# A helical minibinder against an Acetobacter DUF2283 protein

A tyrosine stands among the strands of this site on the DUF2283 domain-containing protein from Acetobacter, offering its ring to a binder's side chains. The starting design was a 63-residue minibinder.

Target: MTNKIEISYDPLADVLYLSIGHPERAVSHQDSSGLVWRNKIGADVPFAVTIIDFKDTWLSKRRNYLVNEIAHKLNISVSDVEENLPH

Starting binder: SEEEKEIRKEIKRLAALMAVGNTSKAVQELKQKLDRAVGNNEELQELYEELKRRAAERLRRLQ

Predicted starting complex, target first:
Amino acid sequence: MTNKIEISYDPLADVLYLSIGHPERAVSHQDSSGLVWRNKIGADVPFAVTIIDFKDTWLSKRRNYLVNEIAHKLNISVSDVEENLPH
Amino acid sequence: SEEEKEIRKEIKRLAALMAVGNTSKAVQELKQKLDRAVGNNEELQELYEELKRRAAERLRRLQ
């Protein structure tokens, strides 16, 4: 069963929330690049990422890195990320 | 001012972490810092409270 990519953007905060499937209890951690990943309890593969300074940092300067990192970490295709990620 | 710009950035960072339910020590320390740094600045206080409210609403939808 393929889960849908869900995206929500908060323009006041400049934060993009991207997740696969429905919300549930999760743990989160921020990596060294500043991306915040969410894992279901006990899972090794994240199901969601929160992108702080989305337009200011990621879209303007690092979009390709972002797309590839999301695809890799969430174990989904680059084309799926590219089709869903705002421009 | 540069100090206000930095405070605004930190407010946005805290709100994003709150929105995903992060309750780490680092998040709690950031909250305490911002509670003090916003002080009596009405514009910063309004942003801070609004983003905390939006974060709480988003967290509720995750559950």

All structures and binding outcomes here were predicted by computer, and none was measured.

In the starting model, that tyrosine, target Y17, met binder A19 and V20 from helix 1 and R58 from helix 3. Binder A16 lay against target V15 and I52, while binder L47, L51 and R54 gathered around L12 in a target loop. Each mutant was made from the current lead, the best design at that point.

## The strand face around target Y17 and I52

With V20Y and R58G in place, predicted binding was weaker than for the starting design. Binder V20 had rested against target Y17 and R38, and R58 had hydrogen-bonded to target S8. The mutant could not be placed reliably, so crowding by the new ring and loss of the arginine were only possible explanations.

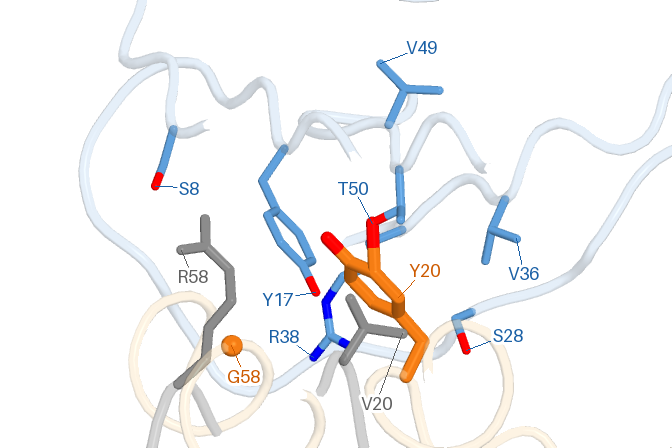
V20Y and R58G near target S8, Y17, V36 and R38, with old side chains gray, new ones orange and target residues blue. The close-ups each come from a single predicted structure, whose polar contacts are dashed; the text follows the consensus of the predictions, so the two can differ.

R13L, A19I and L62V together yielded a looser predicted binder. In helix 1, R13 had grazed target I52 and A19 had touched target Y17; at the end of helix 3, L62 had met target P23 and R38. No dependable pose emerged to suggest which substitution mattered.

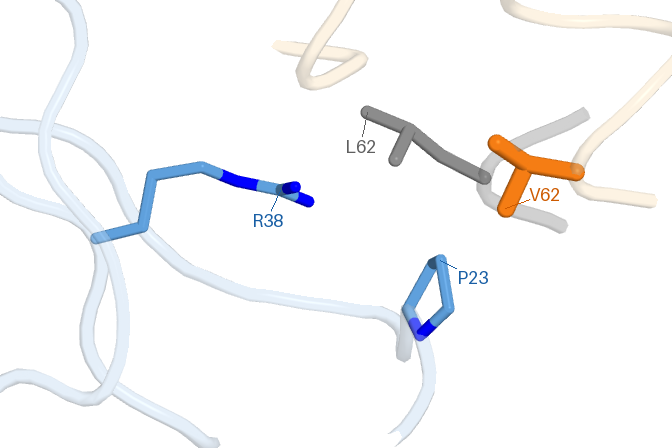
L62V beside target P23 and R38.

In terms of modelled binding, R13K was neither a gain nor a loss. The lysine kept the positive charge and lay more fully against target I52, but the added contact brought no evident benefit. The starting design remained the current lead.

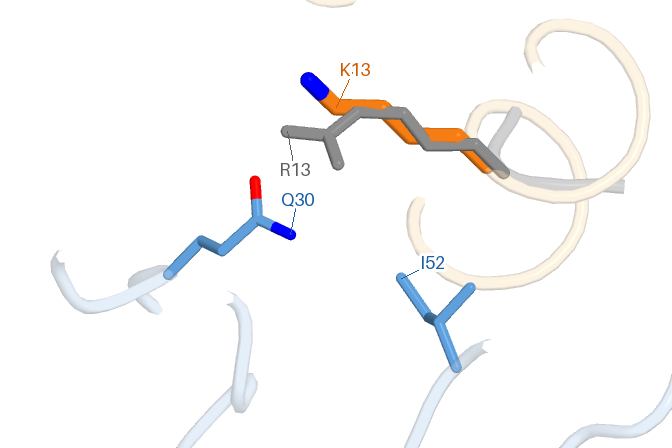
R13K with target Q30 and I52.

With A16T, S24D and L47F, binding was predicted to be far stronger, and this mutant became the current lead. T16 in helix 1 kept alanine's partners, target V15 and I52, and F47 in helix 3 stayed on target L12. Binder loop position 24 had no lasting contact before or after. The larger side chains may have filled these hydrophobic patches better, though no substitution was tested alone.

The pose also shifted. Binder K9 formed a salt bridge with target D56, R13 reached target D53, and L17 moved from target V36 to I52, while binder A19 and V20 left target Y17.

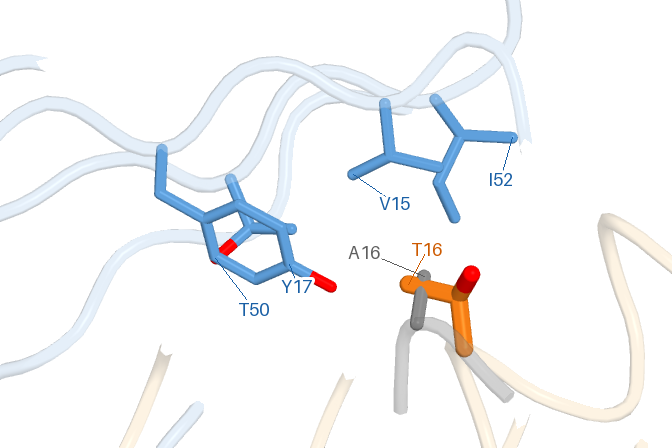
A16T among target V15, Y17, T50 and I52.

## The patch around target S28 and V36

Applying V20A and L59I to the current lead gave a far looser binder in the prediction. A20 kept the backbone hydrogen bond to target S28 but lost valine's packing against target S28 and V36. In helix 3, I59 retained target Y17 but not R38. Contacts from binder R13 to target D53 and binder N22 to target Q30 also disappeared.

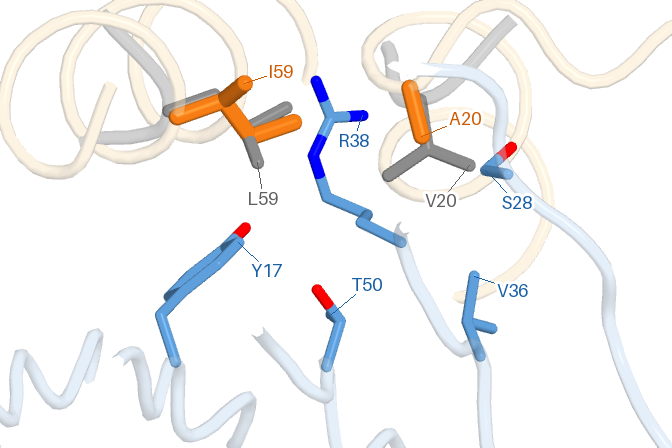
L59I and V20A with target Y17, S28, V36 and R38.

V20A alone was a step backward in predicted binding. Alanine only brushed target S28, and the same R13 and N22 contacts vanished, suggesting that valine's methyl groups helped seat this stretch of the binder. The drop was smaller than for the double mutant, so L59I may have added a cost in that setting.

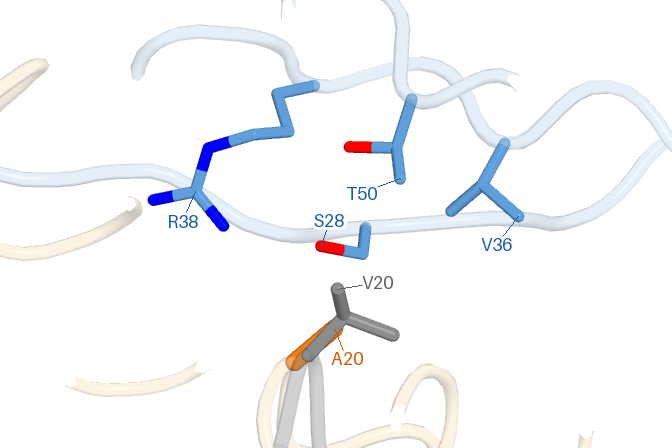
V20A facing target S28, V36, R38 and T50.

With N22I in the binder's loop, computed binding was stronger, and the substitution was carried forward. Asparagine had hydrogen-bonded to target Q30; isoleucine instead spread across target S28, H29, Q30 and V36. That broader packing probably outweighed a hydrogen bond for which water could compete, even though binder R13 lost touch with target D53.

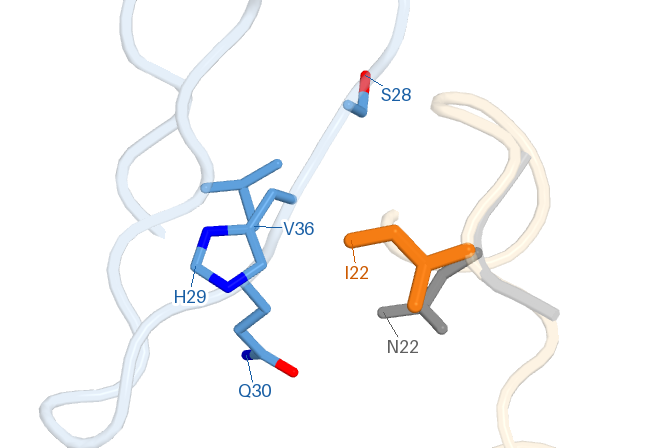
N22I against target S28, H29, Q30 and V36.

V20A, applied to this new lead, yielded a far looser predicted binder. Valine had still been packed against target S28 and V36, and without it no trustworthy pose was found. The nearby I22 apparently could not take over its role.

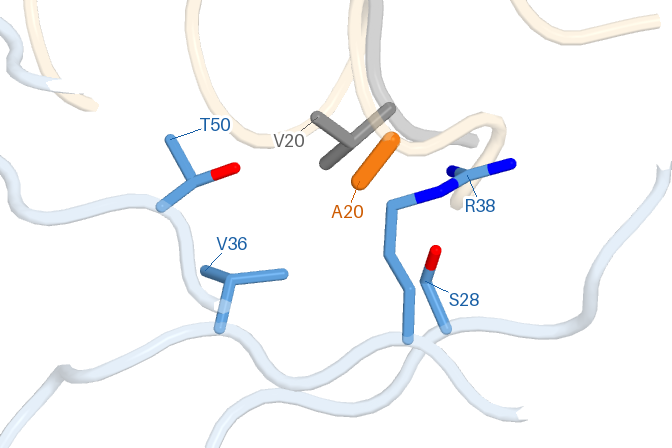
V20A near target S28, V36, R38 and T50.

In modelled binding, I22S with R54K was a large step backward. Serine gave up the whole patch that isoleucine had covered. In helix 3, R54 had formed a salt bridge with target D10 and leaned on target L12, whereas lysine scarcely reached D10 despite carrying the same charge. Either loss could have driven the result.

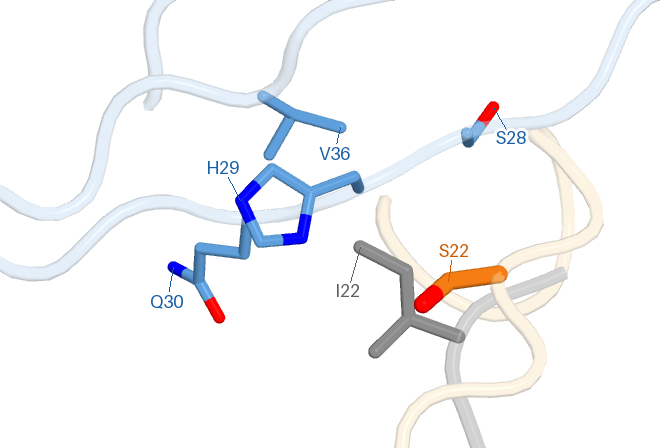
I22S with target S28, H29, Q30 and V36.

## Helix 3 along the target strands

With A55G and L59Q in helix 3, expected binding was far weaker than for the current lead. A55 had skimmed target Y17 and L59 had packed against target Y17 and R38; neither replacement held a contact. Binder V20, R54 and R58 lost interactions too. Glycine may have destabilized the helix, and polar glutamine may have suited the tyrosine face poorly.

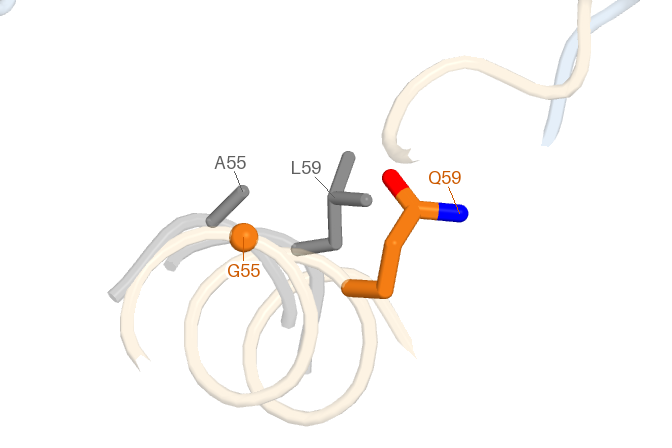
L59Q and A55G, with the old binder laid onto the new pose and no target residue near enough to draw.

T16V, I22H and L59E together produced a far looser binder in the model. V16 kept threonine's contacts with target V15 and I52. Binder H22 hydrogen-bonded to the target S28 backbone and touched H29, but left Q30 and V36. E59 exchanged leucine's packing for a salt bridge with target R38, and binder V20 and R58 lost hydrogen bonds. The new polar interactions seemingly did not repay the lost packing.

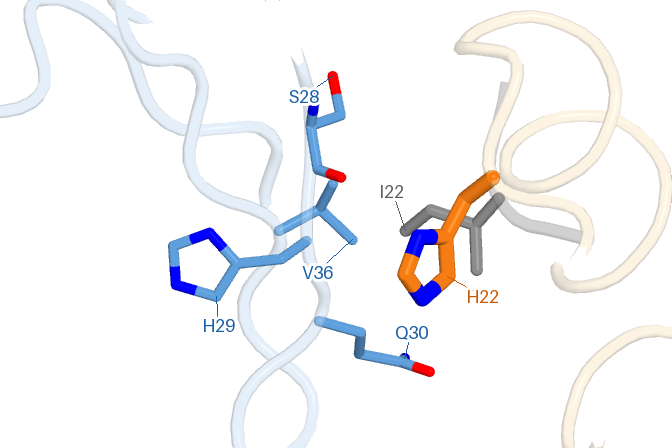
I22H beside target S28, H29, Q30 and V36.

For predicted binding, V20A, R58Q and L62Q were a major setback. R58 had made a salt bridge with target D10 and hydrogen bonds to target S8 and the Y9 backbone, while L62 had covered target E6, Y17 and S19. The mutant had no reliable pose, but V20A alone had done the same, so the glutamines could not be judged.

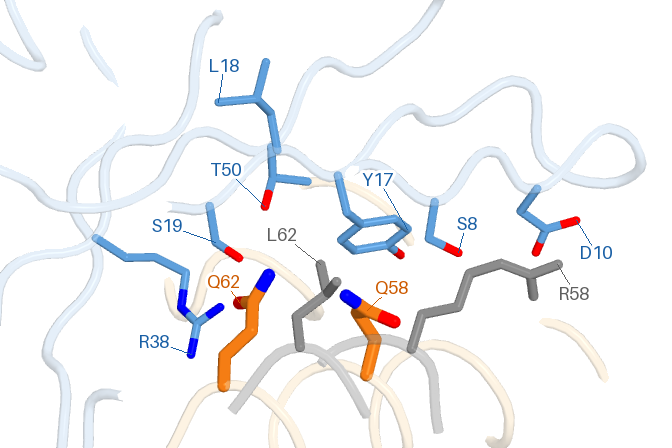
L62Q and R58Q laid onto the earlier design's pose, near target S8, D10, Y17 and S19.

With I11L and L59I in place, predicted binding was stronger, and both entered the current lead. Position 11 in helix 1 made no persistent target contact with either side chain, and I59 again kept target Y17 while losing R38. The gains lay elsewhere: the V20 backbone hydrogen-bonded to target R38, binder R61 to target S8, and L62 reached target I7. The helices may have settled differently, but neither substitution could be credited alone.

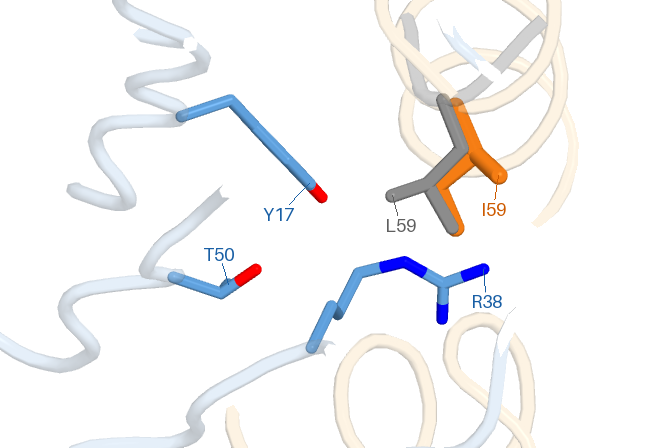
L59I with target Y17, R38 and T50.

K5A, N41S and L62M, applied together, loosened the computed binding. Neither position 5 in helix 1 nor loop position 41 engaged the target, before or after. Methionine stayed on target E6 and Y17 and packed against L18 and S19, but left I7 and S8. The recently gained V20 and R61 hydrogen bonds also went, which may explain the decline.

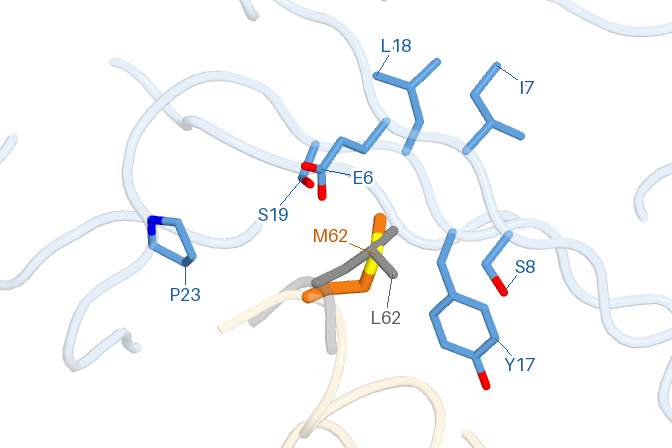
L62M among target E6, I7, S8, Y17, L18 and S19.

In predicted binding, K12S, R58E and L62M came out about even with the current lead, which was retained. Binder S12 in helix 1 kept its contact with target A13 and added a hydrogen bond to that residue's backbone. E58 lost the salt bridge to target D10 but kept target S8 and Y17. M62 now met target Y17 and R38, with a backbone hydrogen bond to target E24. Gains may have offset losses, or the salt bridge may have been worth little.

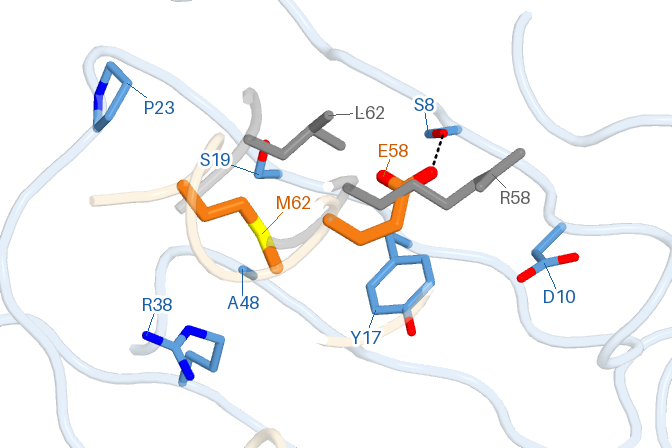
L62M and R58E with target S8, D10, Y17 and R38.

## Helix 3 and the target loop at L12

With F47H, R54K and L62T, modelled binding was far weaker. Histidine still touched target L12, though with a more polar ring. Lysine again failed to reproduce the salt bridge to target D10, and binder R58 lost its own bridge there. The smaller T62 kept target S8 and Y17 but not E6 or I7. The damage could have been spread along the helix.

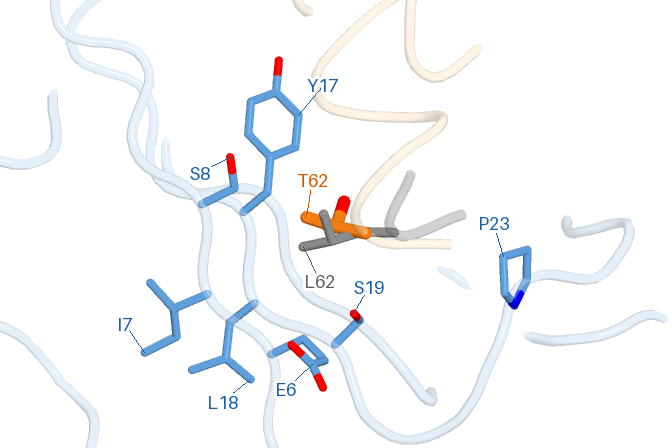
L62T near target E6, I7, S8, Y17 and S19.

L51N alone yielded a far looser predicted binder. This helix 3 leucine had packed against target L12 and A13, whereas asparagine made only glancing contact with A13. Binder F47 also came off target L12, and a new hydrogen bond from binder K12 to that residue's backbone did not compensate. The loop appeared to need nonpolar cover here.

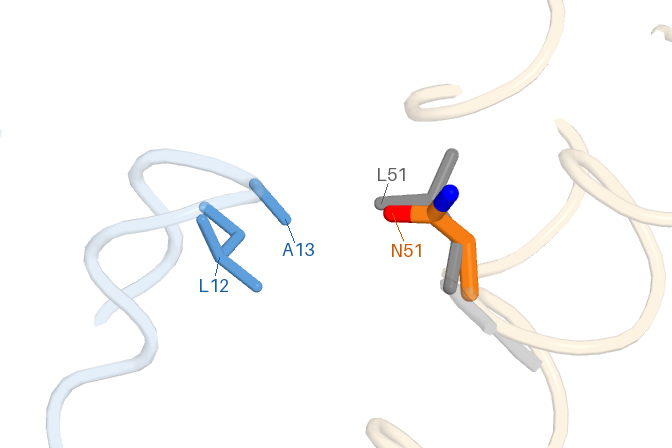
L51N beside target L12 and A13.

## The interface as a whole

The best design carried I11L, A16T, N22I, S24D, L47F and L59I, and was predicted to bind far better than the start, with a confidently modelled interface.

Final binder: SEEEKEIRKELKRLATLMAVGITDKAVQELKQKLDRAVGNNEELQEFYEELKRRAAERIRRLQ

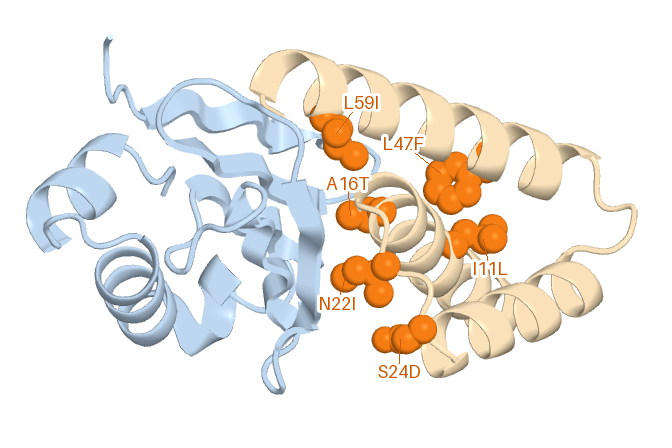
The final complex, with the target pale blue, the binder pale orange and side chains that differ from the start as orange spheres.

The predictions favored aliphatic side chains fitted to the target's strands and loop. The clearest evidence came from single substitutions, which supported binder V20 against target V36, I22 across target S28 to Q30, and L51 on target L12 and A13. Combined substitutions more tentatively supported T16 on target V15 and I52, F47 on target L12, and leucine or isoleucine at binder positions 59 and, for leucine, 62 against target Y17.

Among charged binder residues, arginine at 54 appeared preferable to lysine for reaching target D10, although this was never tested alone, while R58 was replaceable in one combination. The predictions argued against shrinking V20 or making position 51 polar and, less directly, against polar residues at 22 and 59, even where these offered a hydrogen bond or salt bridge.